Designing a minibinder against a BadM/Rrf2 family regulator from Sulfobacillus, mutation by mutation

The residue that stands out at this site is a tryptophan on the target, sitting right after a phenylalanine in a helix. Two aromatic side chains side by side offer a binder a broad, greasy surface, and a nearby loop adds two more phenylalanines. The target is a transcriptional regulator of the BadM/Rrf2 family from Sulfobacillus, possibly one domain of it. Everything below, the structures as well as the gains and losses in binding, was computed from models, and none of it has been tested at the bench.

Target sequence: MNGLKTSLKVGLQILKQLALADGEPVTVRFLAETLQQSDKYLEQLLLPLRRARIVRSIRGAHGGYALARPAKQIRLHEIVAVLQGAFVFCDCGNQKCHECVNPEFWQELETCIDEALASVTLADVIHPTVKPRRLAPTVVEGPWVQGGLGI

The starting binder is a 75-residue helical minibinder: GSAEELPADGNIEEMEEFARTLSGKLPEPLVEAFEKMVDMYRRADPEDQERLIKKIKIFFEFLLLLADVKEESEQ

Here is the predicted structure of the unmutated complex.
């Protein structure tokens, strides 16, 4: 129950790719190749993300996916809730330990974490402050080099 | 380092120091939340420390995960 799920990391990597595509559809096959994951596993992660309106599917069963909202409007709290669930901060919370508790202590902790997650967006997590690191300009022949550079 | 630095102060101090190196890479509210958790840990009695250290480690792993995701172009 506790601990980070691998789905959180892979899900964030999916969302990063969708954010970088800036609204253009991204296929599951592209995600699978880029992230080194199976199509089936990615589909299983995309389903809850779509149900939460974090991603949307585009035309056709395998057409592609994009963010349902701009990355600046997708809060980290939403992503964590879908892919991880709640961070469990008080073990006695599941047992109603109201007589032994420091409720102010654990409430303060939960409020601090919740406010931090709610104040951070997907854009804040993945957006570089400057241009993304471009492809290495190592020697490659032909027009591929010409077409691959960022300006 | 040795095993002893993990269960008591060493692991917490290493995580705190490493989290400070992440402040330029991570949104400040997340680093501040982590620092608050460590502060609460240091003030807690031993029973609460044992419960809290587990949460701190999970949140620290979360910070590491976010930092890894943010380094988009190095991989």

The tryptophan is Trp106 of the target and its neighbor is Phe105; the loop pair is Phe87 and Phe89. In the starting model, the binder's helix 3 did much of the work. Its Arg51 and Leu52 met Trp106, Lys55 reached the Phe89 loop, and Phe62 sat among target residues Leu4, Leu8, Leu76, Val80, Phe87 and Leu117. Helix 2 added Leu30, Met37 and Met40 against the target's helices. Each round below changed three binder residues at once and was compared with the template, meaning the best design up to that point.

Round 1 was Lys55Ala + Val69Ile + Ser73Ala, all on helix 3. This binder was predicted to be a stronger hit than the template, so it became the new one. Lys55 had made a salt bridge with target Asp91 and a hydrogen bond to the backbone of Val88; Ala55 kept only the contact with Phe89. Ile69 gave up a backbone hydrogen bond to Lys16 but added Leu12 to its contacts, while Ala73 just grazed Lys16 and Ile126. The larger hydrophobic side chain at 69 may have helped, though the three mutations can't be separated.

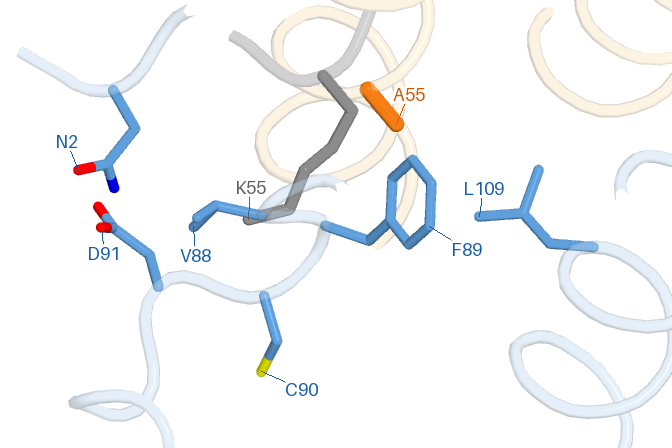
Lys55Ala on the binder, with the old side chain in gray, the new one in orange and target residues including Val88, Phe89 and Asp91 in blue. In every panel, a dashed line is a polar contact in that particular model; the text goes by what most predictions agree on, which may be fewer bonds.

Round 2 combined Lys25Trp, in a loop, with Glu61Phe + Leu66Asp on helix 3. Together they were predicted to disfavor binding strongly, and the template stayed. Before the change, Lys25 had no steady contact, Glu61 touched target Leu4 and Leu66 sat against Val125. The model couldn't place the new binder with any confidence, so there are no new contacts to interpret. Leu66Asp is a reasonable suspect, since it puts a charge where a hydrophobic residue had met a valine.

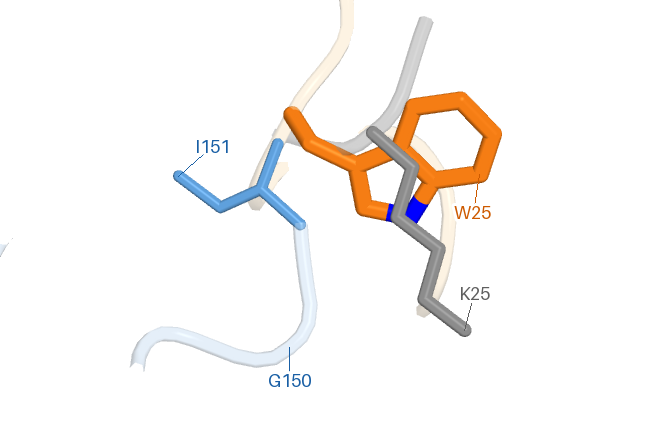
Lys25Trp, with the variant laid onto the earlier design's pose and target residues Gly150 and Ile151 drawn.

Round 3 was Asp48Ile + Ile58Leu + Ile69Val on helix 3. Applied to the template, they were expected to yield a looser binder, and they were dropped. Asp48 had hydrogen-bonded to target Asn102 and touched Phe105; Ile48 held neither. Leu58 swapped Asn2 for Leu4 and Phe89 while keeping Gly3 and Phe87. Val69 still met Leu12 and Lys16, but the salt bridge between the binder's Glu72 and Lys16 disappeared. The lost polar contacts may account for the drop, but which mutation mattered is open.

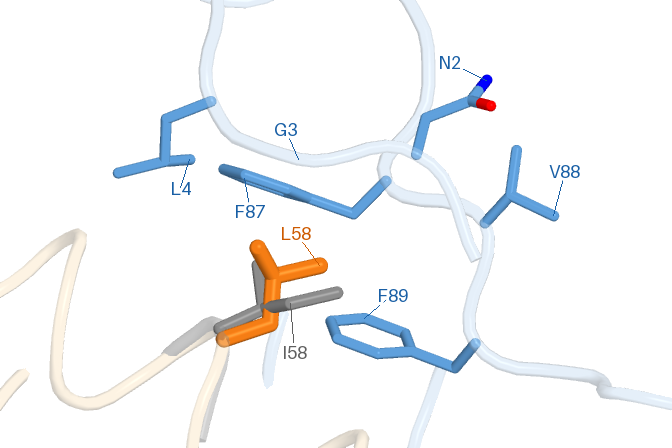
Ile58Leu, shown with target residues Gly3, Leu4, Phe87 and Phe89.

Round 4 was Arg51Tyr + Ala55Arg + Leu65Val. It likely made the binder looser than the template, by prediction, and wasn't kept. Tyr51 added contacts with Phe89, Cys90 and Asp91 to the one with Trp106, and Arg55 restored a salt bridge with Asp91. Leu65 had touched Leu4, Lys9 and Leu12, whereas Val65 kept only Lys9. The shorter side chain at 65 is one possible reason the new contacts didn't pay off.

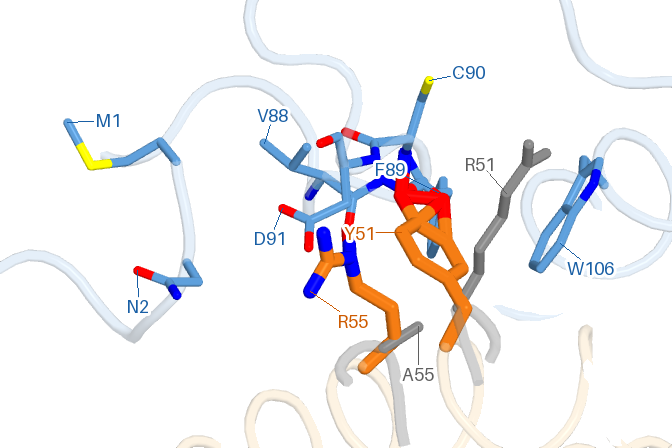
Arg51Tyr and Ala55Arg, shown with target residues including Phe89, Asp91 and Trp106.

Round 5 paired Pro27Phe, in a loop, with Asp48Trp + Ala55Val on helix 3. The result was a weaker predicted hit than the template, which stayed in place. Phe27 kept Val120 and Asp124 and added Val125 and Pro128. Trp48 packed against Asn102 and Phe105, losing the hydrogen bond to Asn102, and Val55 left Phe89 for Val88 and Leu109. Elsewhere, Leu30 lost Leu76. With contacts both won and lost, the model doesn't explain the result.

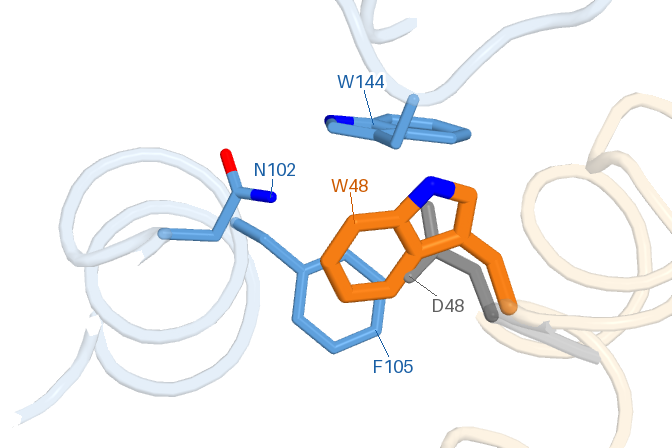
Asp48Trp, with the old binder laid onto the new pose and target residues Asn102, Phe105 and Trp144 drawn.

Round 6 was Lys36Gln on helix 2 with Leu52Ala + Ile58Leu on helix 3. The set was predicted to favor binding and became the new template. Gln36 held the same contact with Cys112 that Lys36 had. Ala52 kept Phe105 but let go of Leu109, and Leu58 traded Asn2 for Leu4 while staying on Gly3 and Phe87. Leucine's fit against the hydrophobic Leu4 is a plausible contributor, but the same mutation had been part of the losing set in round 3, so it gets no sole credit.

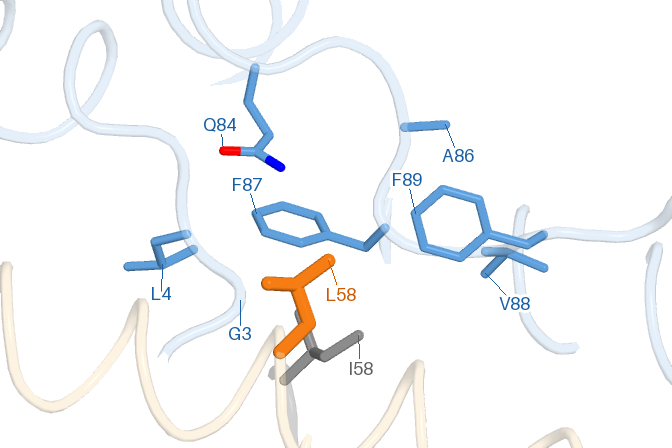
Ile58Leu, shown with target residues Gly3, Leu4, Phe87 and neighbors.

Round 7 was Arg43Gly + Asp45Ser + Glu72Ser. It was predicted to yield a binder equivalent to the template, which was retained. Position 43 had no steady contact either way, and position 45 only skimmed Val101 before and after. Glu72 had a salt bridge with Lys16 that Ser72 reduced to a faint touch. That suggests the salt bridge added little here, perhaps because it lies at the edge of the site.

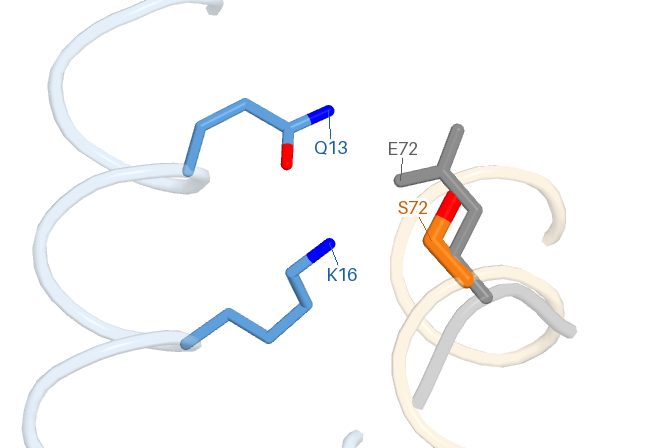
Glu72Ser, shown with target residues Gln13 and Lys16.

Round 8 was Ala52Ser + Phe59Trp + Leu65Phe. By prediction it likely made the binder neither tighter nor looser, and the template stood. Ser52 kept Phe105, Trp59 added Ala116 and Leu117 to Phe87 and Ile113, and Phe65 touched the same Leu4, Lys9 and Leu12 as leucine had. Similar hydrophobic character at 59 and 65 probably explains why so little changed.

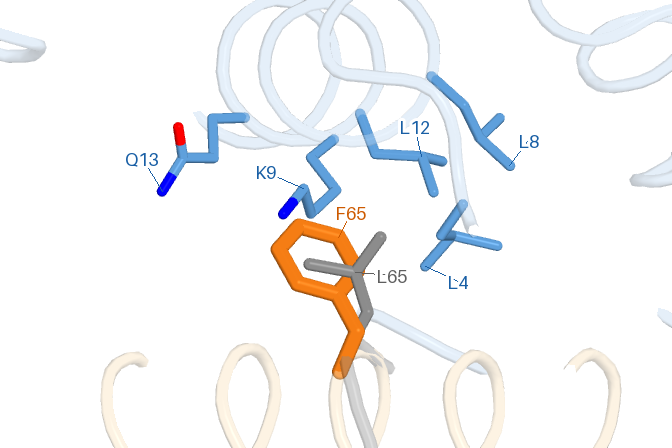
Leu65Phe, shown with target residues Leu4, Lys9 and Leu12 among others.

Round 9 was Leu30Phe on helix 2 with Leu58Val + Glu72Trp on helix 3. This one was predicted to be a far weaker hit than the template, and it was discarded. Phe30 kept Leu76, Ala116 and Val120 and gained Leu117. Val58 lost Leu4, and Trp72 exchanged the salt bridge for packing on Lys16 and Leu35. Phe62 also lost Leu76. The smaller valine reaching less of the target fits the result, but can't be shown to cause it.

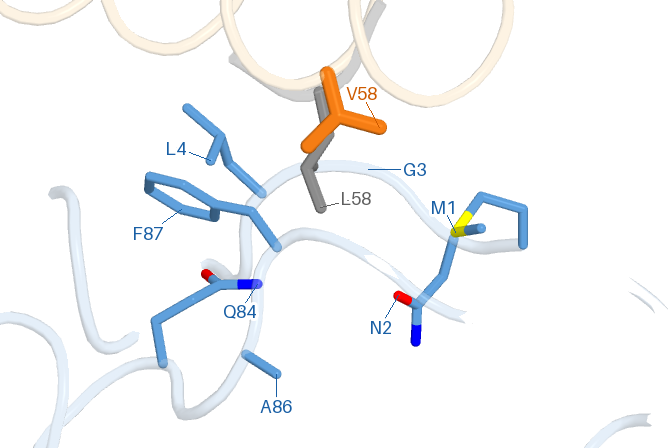
Leu58Val, shown with target residues Gly3, Leu4, Phe87 and neighbors.

Round 10 was Gln36Asn + Ala52Phe + Glu61Gln, a set predicted to disfavor binding, so the template was unchanged. Asn36, a shorter side chain, only brushed Cys112. Phe52 gained Trp106 and Leu109 alongside Phe105, while Gln61 stayed on Leu4 but lost the hydrogen bond to its backbone. Extra aromatic contact at 52 evidently wasn't enough to rescue the set, and the contacts don't say which change cost most.

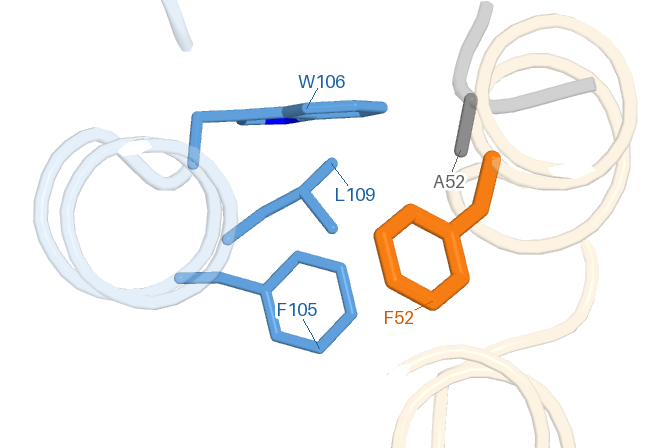
Ala52Phe, shown with target residues Phe105, Trp106 and Leu109.

Round 11 was Pro27Asn + Gln36Arg + Glu61Trp. Applied to the template, it was expected to yield a looser binder and was set aside. Asn27 and Arg36 kept their predecessors' contacts, with Val120 and Asp124 and with Cys112. Trp61 abandoned Leu4 for Gly142 and Pro143. A bulky aromatic swinging to a different patch may be part of the reason.

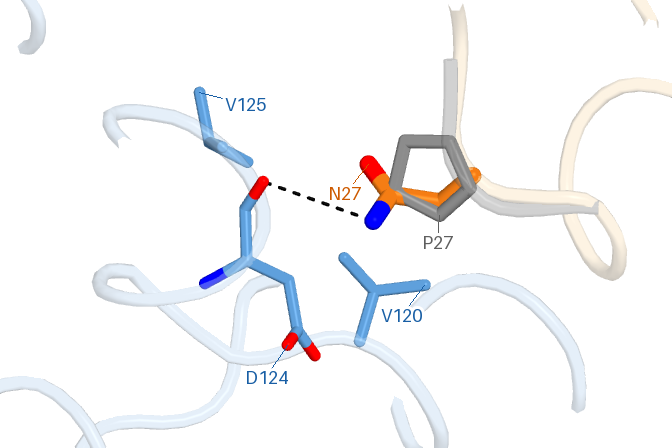
Pro27Asn, with the old binder laid onto the new pose and target residues Val120, Asp124 and Val125 drawn.

Round 12 was Leu30Phe + Glu61Lys + Leu65Lys. The prediction was a much looser binder than the template, which remained. Phe30 again added Leu117 to leucine's contacts. Lys61 barely met Leu4, and Lys65 lost Leu12 and came close to the target's Lys9. Two positive charges near each other should repel, a likely but not isolated cause.

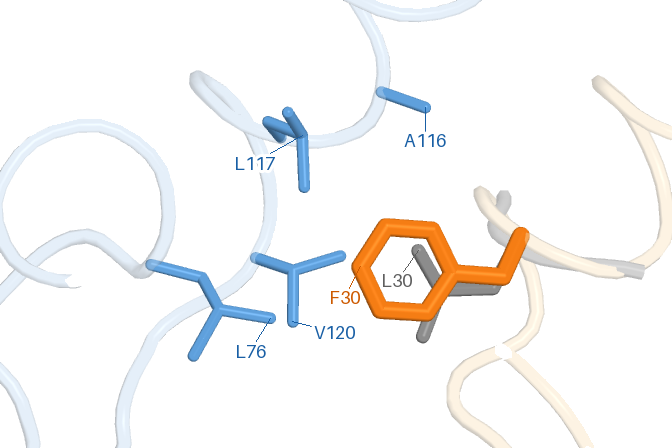
Leu30Phe, shown with target residues Leu76, Ala116, Leu117 and Val120.

Round 13 was Arg20Lys + Asp48Ile + Phe62Leu. The binder was predicted to be a comparable hit to the template, which was kept. Position 20 had no steady contact in either form. Asp48 had touched Phe105 and hydrogen-bonded to Trp106; Ile48 packed on Asn102, Phe105 and Trp144. Leu62 held only Leu4 out of phenylalanine's six contacts. New hydrophobic contact at 48 may have offset that loss.

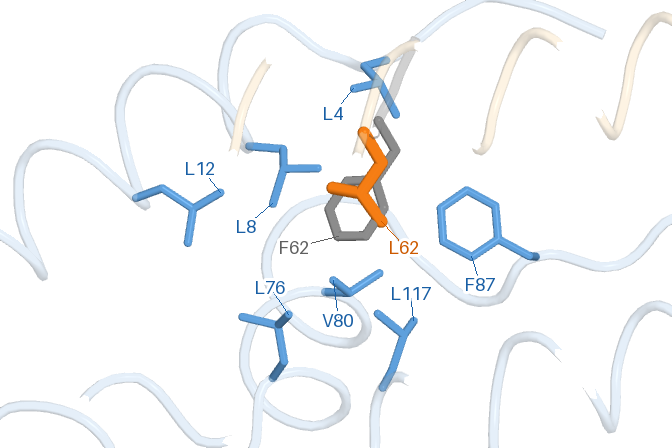
Phe62Leu, shown with target residues including Leu4, Leu76, Val80, Phe87 and Leu117.

Round 14 was Asp48Val + Glu61Tyr + Lys70Gln, with a predicted neutral influence on binding and no change of template. Val48 packed on Asn102 and Phe105, and Tyr61 merely skimmed Leu4. Gln70 replaced packing on Val125 with a hydrogen bond to its backbone and contact with His127. Gains and losses seem to have balanced.

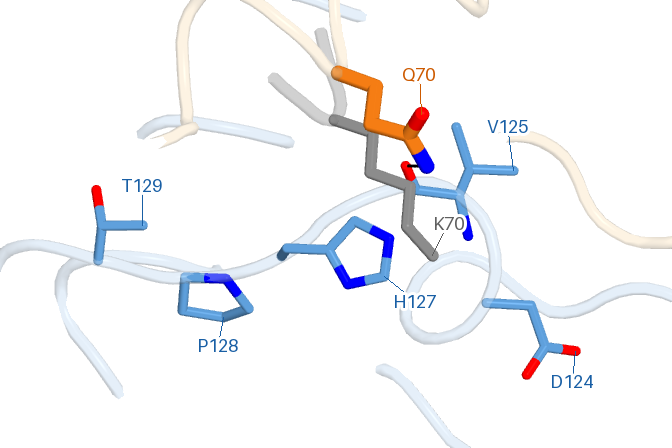
Lys70Gln, shown with target residues including Val125 and His127.

Round 15 was Leu30Val + Asp45Asn + Phe59Gln. It was predicted to yield a looser binder, so it wasn't adopted. Val30 only grazed Leu76, Ala116 and Val120, Asn45 lightly touched Asn102, Trp144 and Gln146, and Gln59 kept Ile113 but moved from Phe87 to Phe89. The whole pose shifted. Less hydrophobic surface at 30 and 59 is a sensible explanation.

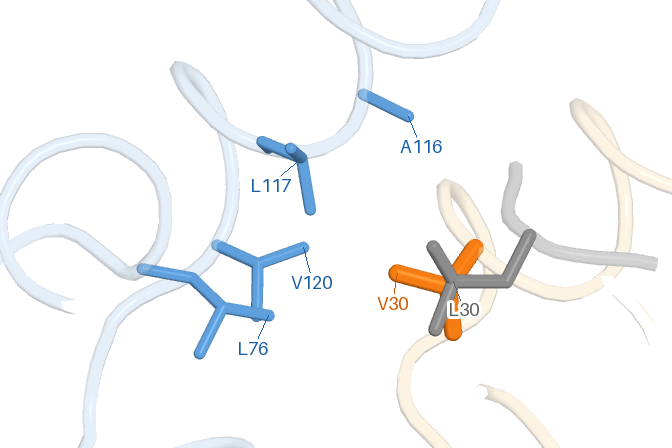
Leu30Val, shown with target residues Leu76, Ala116, Leu117 and Val120.

Round 16 was Gln36Asn + Met40Trp + Leu58Phe. It likely made the binder looser than the template, by prediction, and was not carried forward. Asn36 again just brushed Cys112, Trp40 added Cys112 to Phe105, Glu108 and Leu109, and Phe58 spread over Met1, Asn2, Gln84 and Phe89 as well as leucine's old partners. Phe62 lost Phe87, which hints that the larger side chain at 58 disturbed its neighbor.

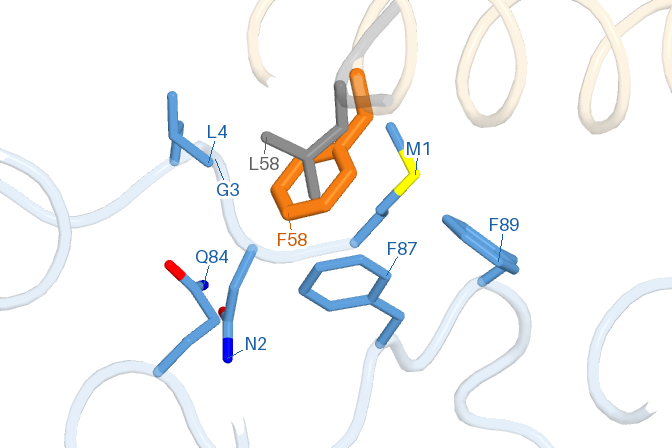
Leu58Phe, shown with target residues including Met1, Gly3, Leu4, Phe87 and Phe89.

The best design overall was therefore the one from round 6, predicted to bind better than the start and carrying Lys36Gln, Leu52Ala, Lys55Ala, Ile58Leu, Val69Ile and Ser73Ala: GSAEELPADGNIEEMEEFARTLSGKLPEPLVEAFEQMVDMYRRADPEDQERAIKAIKLFFEFLLLLADIKEEAEQ

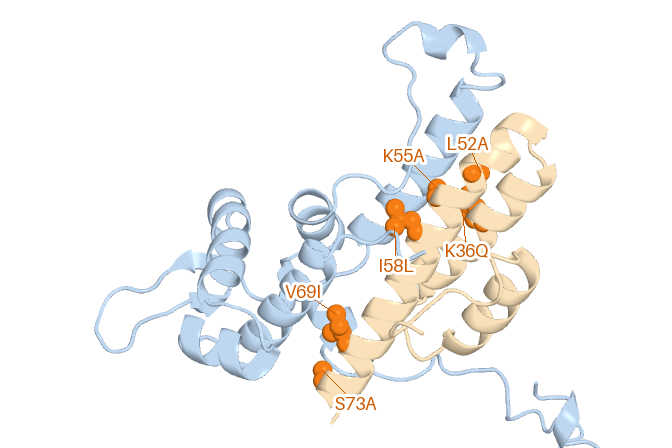
The whole final complex, with the target in pale blue, the binder in pale orange and the side chains that differ from the start as orange spheres.

What does this target want from a binder? The predictions favor a mostly hydrophobic face on helices 2 and 3. Leu30 is worth keeping against Leu76, Ala116 and Val120, since phenylalanine and valine there appeared only in losing sets. At 58, leucine looks like the best size for Gly3, Leu4 and Phe87, with the caveat that it was in one losing set too. Position 65 wants a large hydrophobic side chain near Leu4 and Leu12: phenylalanine was tolerated, while valine and lysine came with losses. Lysine there also faces Lys9. Position 59 accepted tryptophan, but glutamine came with a loss. Small residues at 52 and 55 are favored beside Phe105 and Phe89, and glutamine at 36 did better than asparagine or arginine in the sets tried. Position 48 is more forgiving, as is 72 toward serine. I'd avoid a charge at 66, and I wouldn't judge a mutation by how many new contacts it makes, because several sets that gained aromatic contacts were still predicted to bind less well.